User: The target is a DUF2634 domain-containing protein, possibly just one domain of it: MTDFGNDIMIANGEIVWNGDEIVMVEGERNVIQQAYLRCQADLGESLIFPEYGSTLRGYQGKSFTSESKIAAESEATQRLLMVGDGWIEEVLRCDVSLIEVNEKKKMLVQAKVKIRGVETPQDMDWSF

The starting design is an 80-residue minibinder: MRSVRKLMLRLRSAKALDRAAVRIEPSRDEDGNLVLRAEGPDFVFEARFEPSGDDVTADVELRTPSGPPVVEPLRLRRRR

Backbone model:
């Protein structure tokens, strides 16, 4: 069984608490969360690790053309494959679109991935 | 919330430096405060969570071999 470590569980941009305890995430759900965290972080935001993140948030302020969509999907695919040490073996599908929620534009990422040691491909569906 | 983003970015940076699966170990200090600690060959991450009214203050420390510790107090909202 591949070890994916653990992390603090994040939901809707917030730490998930159970009473006085912080809920942790592990296994394939942690792989999915790491994909989310990497995609929503901006390159250069971390001084210690400036290569961490993506450029996906930069598409939020532009016309989202077919060319932009293809570029965003290619970037998201690349960032998903960078998660951990080969934890995502394959990106079977990656759809990036621009949606509007409460008059604010968000990037929506919907992907299907093959995670190392997990037989069933895993879906992810998150926005930022 | 900017504070949660900062916390997660600090932790993600530490995990990326190690590249291996990193285990965050929860514990309690002498006052019963939650402590999250992660340690790898090239870093030590520690976050200590202290109550602050309805919120929680996180004292975050990240140490690497090449520089002074990065210390940052963060205010986090507890479940409502």
């Amino acid at each position: 069984m591949t070890d994916f470590g653990n992390d603090i569980m994040i939901a809707n941009g917030e730490i998930v608490w159970n009473g006085d305890e912080i809920v942790m995430v592990e296994g394939e759900r942690n792989v999915i969360q790491q994909a989310y965290l990497r995609c929503q972080a901006d390159l250069g935001e971390s001084l210690i690790f400036p290569e961490y993140g993506s450029t996906l948030r930069g598409y939020q302020g532009k016309s989202f053309t077919s060319e932009s969509k293809i570029a965003a999907e290619s970037e998201a695919t690349q960032r998903l494959l960078m998660v951990g040490d080969g934890w995502i073996e394959e990106v079977l599908r990656c759809d990036v679109s621009l949606i509007e929620v409460n008059e604010k534009k968000k990037m929506l990422v919907q992907a299907k991935v093959k995670i190392r040691g997990v037989e069933t491909p895993q879906d992810m569906d998150w926005s930022f | 919330m900017r504070s949660v983003r900062k916390l997660m970015l600090r932790l993600r940076s530490a995990k990326a430096l190690d590249r291996a699966a990193v285990r965050i170990e929860p514990s309690r200090d002498e006052d019963g405060n939650l402590v999250l600690r992660a340690e790898g060959p090239d870093f030590v991450f520690e976050a200590r969570f202290e109550p602050s009214g309805d919120d929680v203050t996180a004292d975050v420390e990240l140490r690497t071999p090449s520089g002074p510790p990065v210390v940052e107090p963060l205010r986090l909202r507890r479940r409502r």

Where does it sit?

Model: Its first helix lies across target I8, I10, L37 and Y52. The following loop runs along target D3 to D7, and its strands cover target W17 and I22. All structures and outcomes here are computed predictions, not laboratory measurements.

User: With that binder as the baseline, what does V4K+R23Y do?

Model: The modelled interface deteriorates. Helix position 4 trades nonpolar contact with target I15 for a salt bridge to target E14. In the loop, Y23 meets target D3 and G5, where arginine only grazes target N6. Binder R5 also loses a hydrogen bond to target Q40, so the gains may not repay the losses.

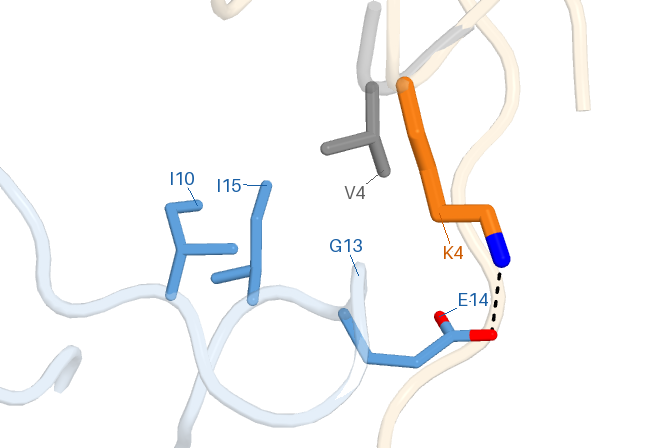
V4K beside target I10, G13, E14 and I15, with the old side chain gray, the new one orange and target residues blue. In every panel, a dashed line is a polar contact in that particular model; the text goes by what most predictions agree on, which may be fewer bonds.

User: What about A16I+F49W?

Model: This candidate is expected to be a weaker binder. Helix residue A16 rests against target F49, but isoleucine finds no steady partner. The binder's own F49, on strand 3, covers target I22, whereas tryptophan only brushes target I15. The extra bulk may fit poorly at either site.

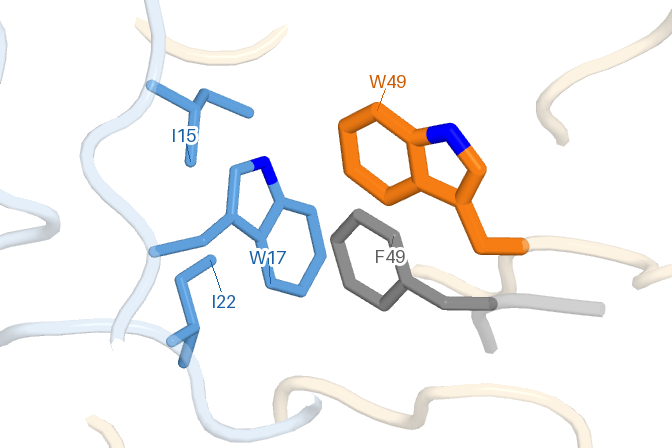
Binder F49W with target I15, W17 and I22.

User: And A16V+L34N?

Model: Predicted binding is about the same, so the baseline stays. V16 also loses target F49, while N34 on strand 2 keeps contact with target I22 and hydrogen-bonds to the backbone of target D20. Lost bonds to target N6 may offset such gains.

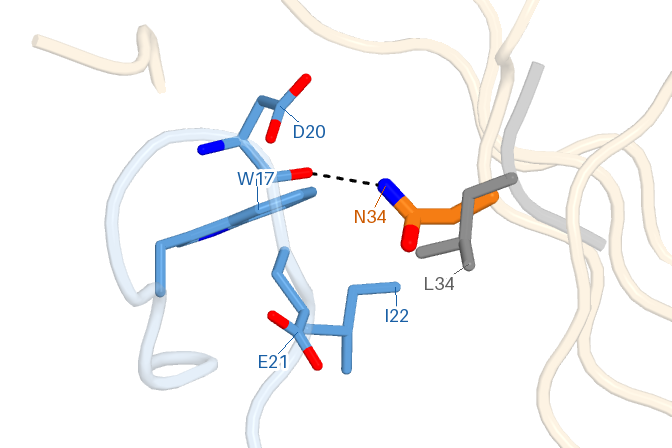
L34N near target W17, D20, E21 and I22.

User: How does D55T+R78H fare?

Model: The modelled interface holds level. Position 55 has no stable target contact either way. On strand 5, H78 preserves arginine's contacts with target W17 and G19 but drops the salt bridge to target D20, suggesting that bridge is dispensable.

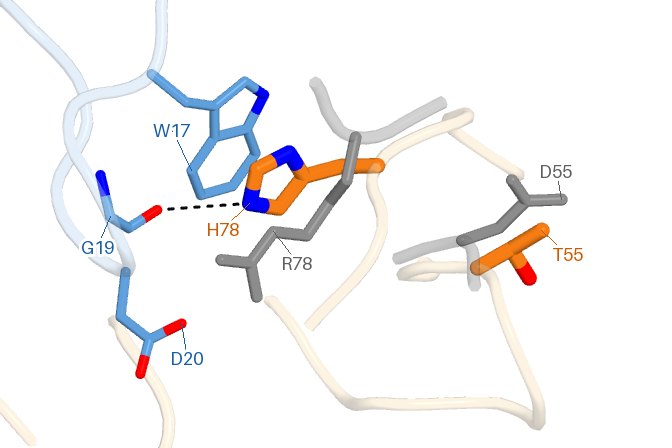
R78H and D55T, with target W17, G19 and D20.

User: What happens with L7Q+R79F?

Model: It brings a large predicted loss. Helix residue L7 lightly touches target I8 and I15, which glutamine leaves, and position 79 moves from grazing target W17 to lying against target E14. The pose shifts, and binder R5 loses its bonds to target Q40. Such faint original contacts do not explain so large an effect.

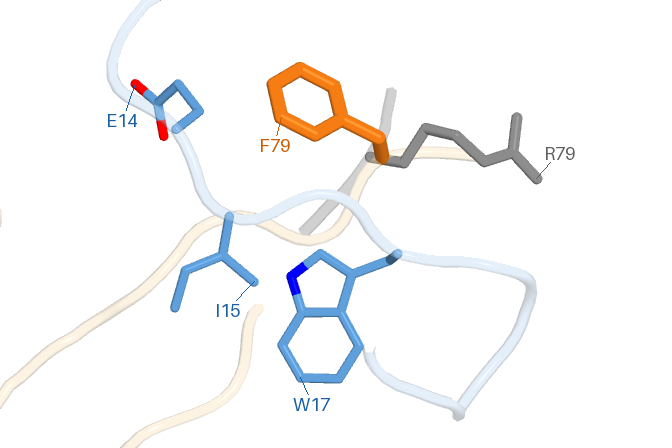
R79F alongside target E14, I15 and W17.

User: And A21G+V56G?

Model: These mutations are predicted to impair binding severely. Loop residue A21 sits against target D3 and F4, and V56 on strand 4 against target W17. Glycine erases those contacts, and the binder shifts position. Added backbone flexibility may contribute too.

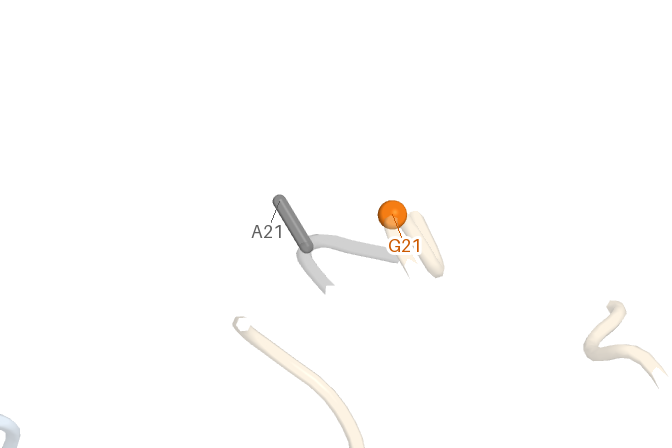
A21G, with the old binder overlaid on the new pose and no target residue near enough to draw.

User: What does R5Y+A21F do?

Model: Weaker binding is expected. Helix residue R5 hydrogen-bonds to target Q40 and pairs with the charge of target E45. Tyrosine touches both but hydrogen-bonds only to the glutamate, with no salt bridge. F21 additionally reaches target G5, yet neighbouring binder V22 loses its backbone bond to target N6.

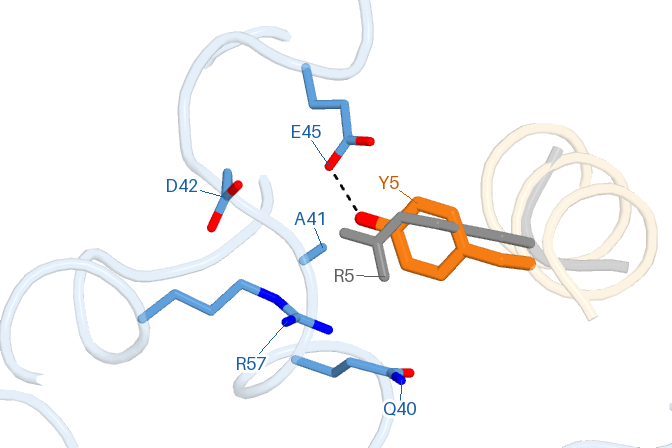
R5Y among target Q40, A41, D42, E45 and R57.

User: How about R19E+I24H?

Model: The result is a predicted loss. Loop position 19 only skims target D85 either way, though glutamate brings a like charge near it. H24 keeps the backbone bond to target N6 and contact with target M24, but leaves target D7. Either mutation could be responsible.

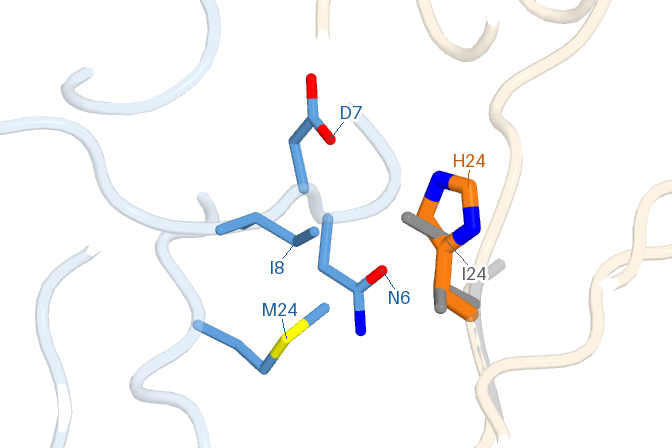
I24H with target N6, D7, I8 and M24.

User: And V4T+R10L?

Model: The modelled interface improves, and this candidate becomes the baseline. Threonine is about valine's size but carries a hydroxyl, and it exchanges contact with target I15 for a hydrogen bond to target E14. Elsewhere, binder L17 gains target F49, and binder F49 gains target W17. Helix position 10 has no steady target contact before or after, but could help indirectly.

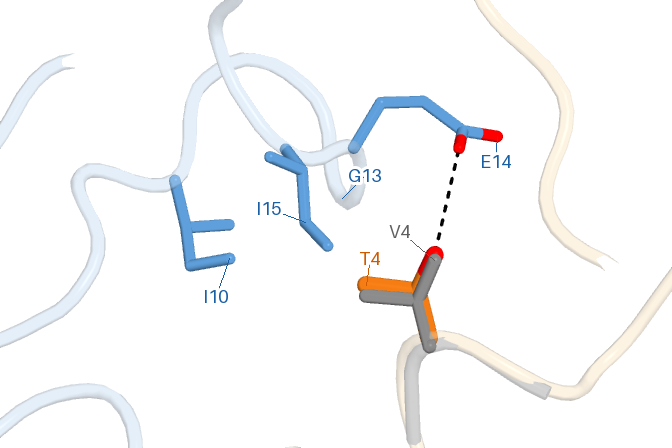
V4T beside target I10, G13, E14 and I15.

User: What comes of L11M+R23N?

Model: It is predicted to impair binding. In this baseline, binder R23 forms salt bridges with target D3 and E26, which the shorter, neutral asparagine cannot replace. M11 lies more firmly against target I8 than leucine does, but binder M8 loses that same partner, so the methionines may compete for space.

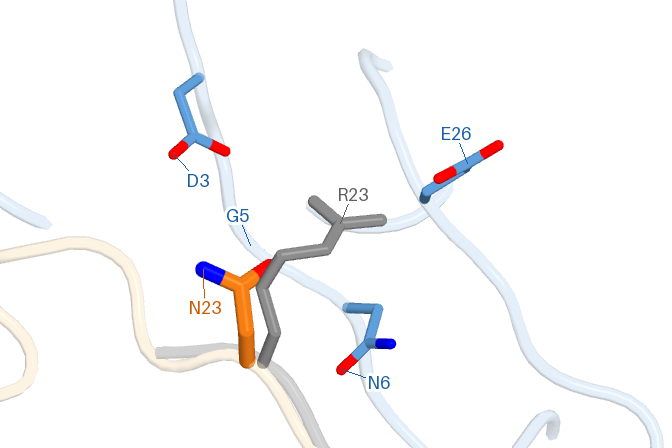
R23N near target D3, G5, N6 and E26.

User: What about L9F+I24H?

Model: The modelled interface deteriorates sharply. F9 keeps leucine's contacts with target E45, S46 and Y52 and adds target A41, while H24 bonds further to target N6 but again leaves target D7. Binder L17 and L62 lose target F49 and I48, respectively. The larger ring at position 9 may unsettle the helix, although its effect is not isolated.

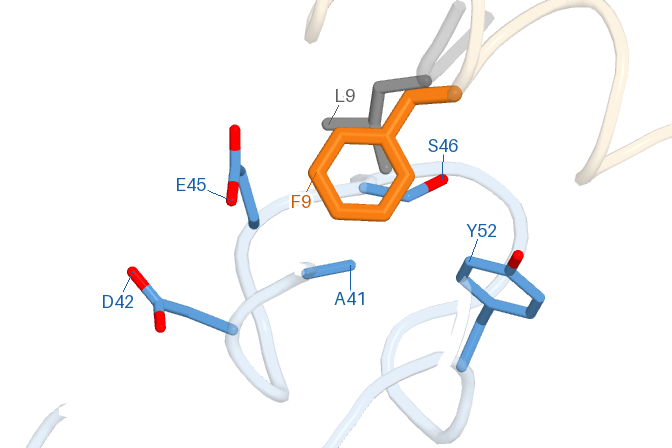
L9F among target A41, D42, E45, S46 and Y52.

User: How does R12N+R78F fare?

Model: It is expected to be a stronger binder and becomes the baseline. In the helix, N12 replaces arginine's salt bridge to target D7 with a hydrogen bond and keeps target Q34 and L37. It leaves target Y52, which binder S13 now touches. F78 gives up target W17, G19 and D20 for target I15, a nonpolar partner suited to its ring. Either mutation may drive the gain.

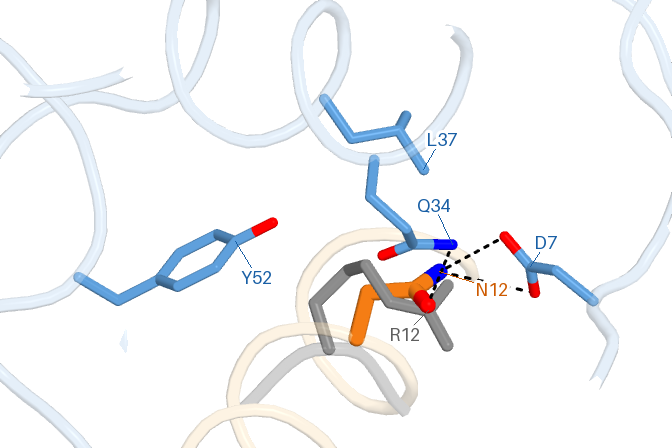
R12N with target D7, Q34, L37 and Y52.

User: And R19N+A21P?

Model: Predicted binding hardly changes. N19 loses arginine's salt bridge to target D85 but lies against it and target G84. P21 keeps alanine's contacts and adds target W87. New packing may balance the lost charge pairing.

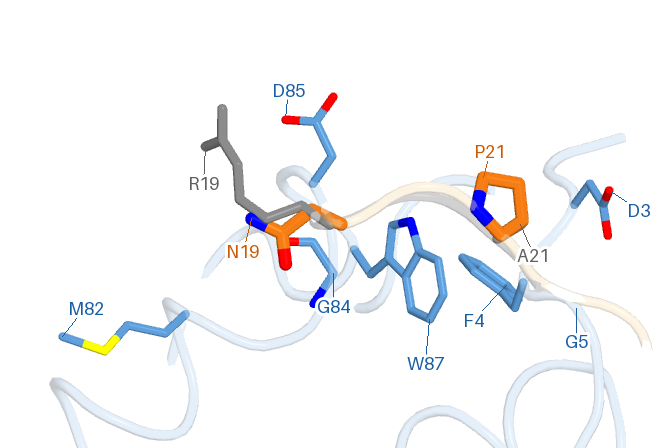
R19N and A21P near target D3, F4, G84, D85 and W87.

User: What does N12R+L34S do?

Model: This pair gives a predicted loss. R12 recovers its salt bridge to target D7 and contact with target Y52, while binder K15 loses its bridge to the former and binder S13 and A16 leave the latter. Arginine may be displacing its neighbours. However, S34 also trades packing against target I22 for a bond to the backbone of target D20, so the cause is uncertain.

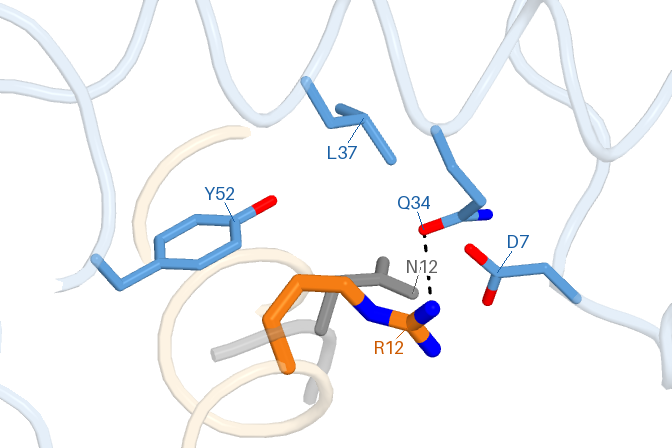
N12R beside target D7, Q34, L37 and Y52.

User: How about K15M+A21P?

Model: The modelled interface is about as good as before. Helix residue K15 bonds to the backbone of target N6 and forms a salt bridge with target D7, whereas methionine simply rests against the aspartate. P21 again adds target W87, possibly compensating.

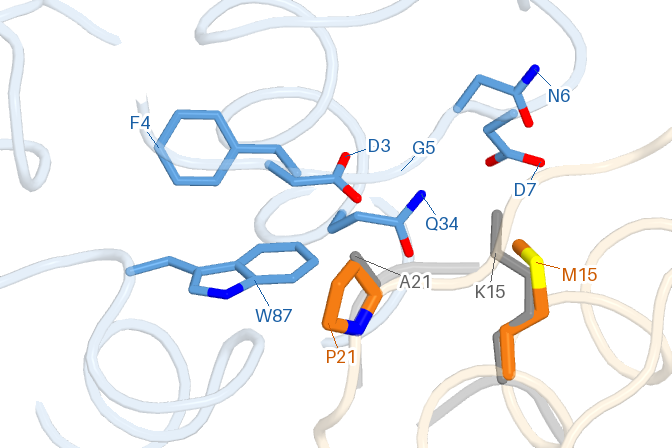
A21P and K15M with target D3, F4, N6, D7 and W87.

User: And A21P+R77P?

Model: No clear change in binding is predicted. P21 reaches target W87 as before, and P77 touches target E14, where arginine has no steady partner. Against that, binder M1 loses its bond to target E14 and binder F78 leaves target I15.

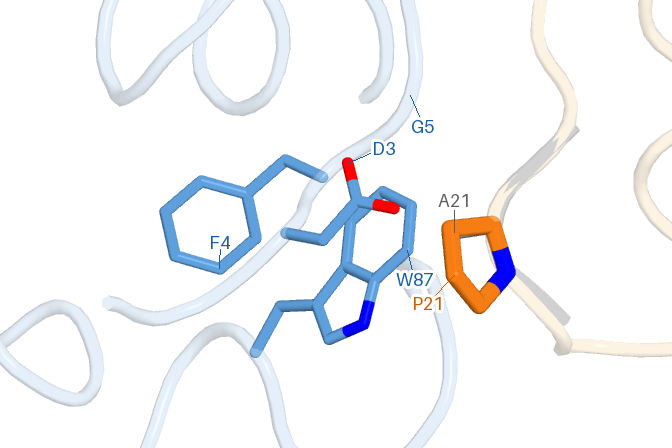
A21P alongside target D3, F4, G5 and W87.

User: What happens with R28P+F49N?

Model: A much weaker binder is expected. On strand 1, P28 loses arginine's hydrogen bond to the backbone of target D20. N49 gives up phenylalanine's nonpolar contacts with target W17 and I22. Other binder residues pick up those partners, apparently without compensating. Proline, lacking a backbone NH, may also disturb the sheet.

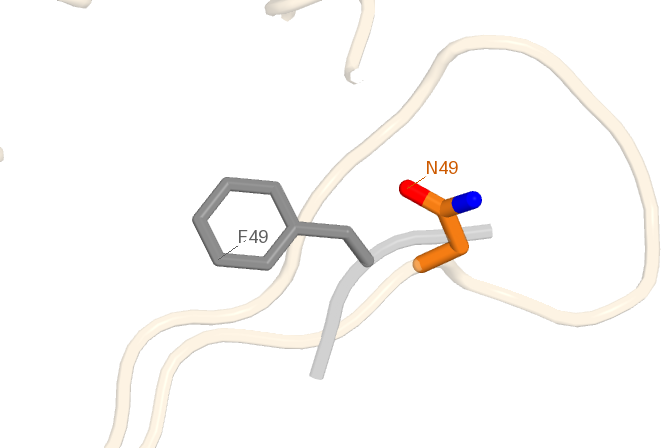
Binder F49N, with the old binder overlaid on the new pose and no target residue within drawing range.

User: Which design is best overall?

Model: The one carrying V4T+R10L+R12N+R78F. Its interface is confidently predicted and far better than the modelled starting one. Its sequence is: MRSTRKLMLLLNSAKALDRAAVRIEPSRDEDGNLVLRAEGPDFVFEARFEPSGDDVTADVELRTPSGPPVVEPLRLRFRR

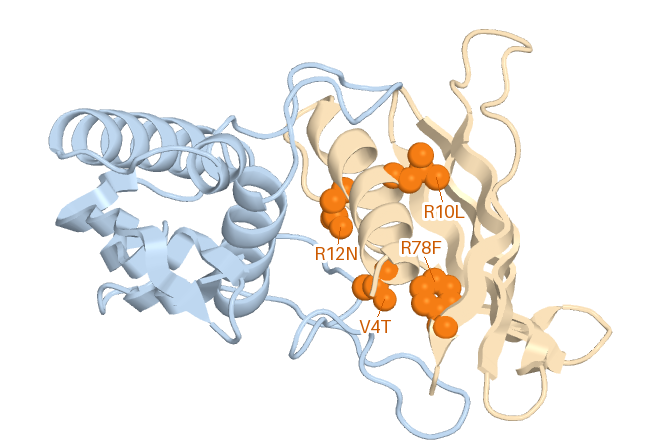
The final complex, with the target pale blue, the binder pale orange and side chains that differ from the start as orange spheres.

User: What does this target want from a binder?

Model: The predictions favor a helix with a nonpolar face: binder M8 and L11 against target I8, L9 against target Y52, and a small A16 and L17 against target F49. Polar side chains complete it, with binder T4 bonding to target E14, R5 to target Q40, D42 and E45, and a compact N12 to target D7 and Q34.

In the binder's loop, they favor alanine or proline at 21, a positive R23 near target D3 and E26, and an aliphatic I24, with backbone bonds to target N6. On the strands, they favor nonpolar cover for target I15, W17 and I22 from binder L34, F49, V56 and F78.

Candidates fare worse in the predictions when they put aromatic rings at binder positions 5, 9, 21 or 24, glycine at 21 and 56, glutamine at 7 with phenylalanine at 79, or proline at 28, or when they replace binder R23 or F49. Because the mutations come in pairs, each preference is an inference. A new contact is worth judging by whether the neighbouring ones survive.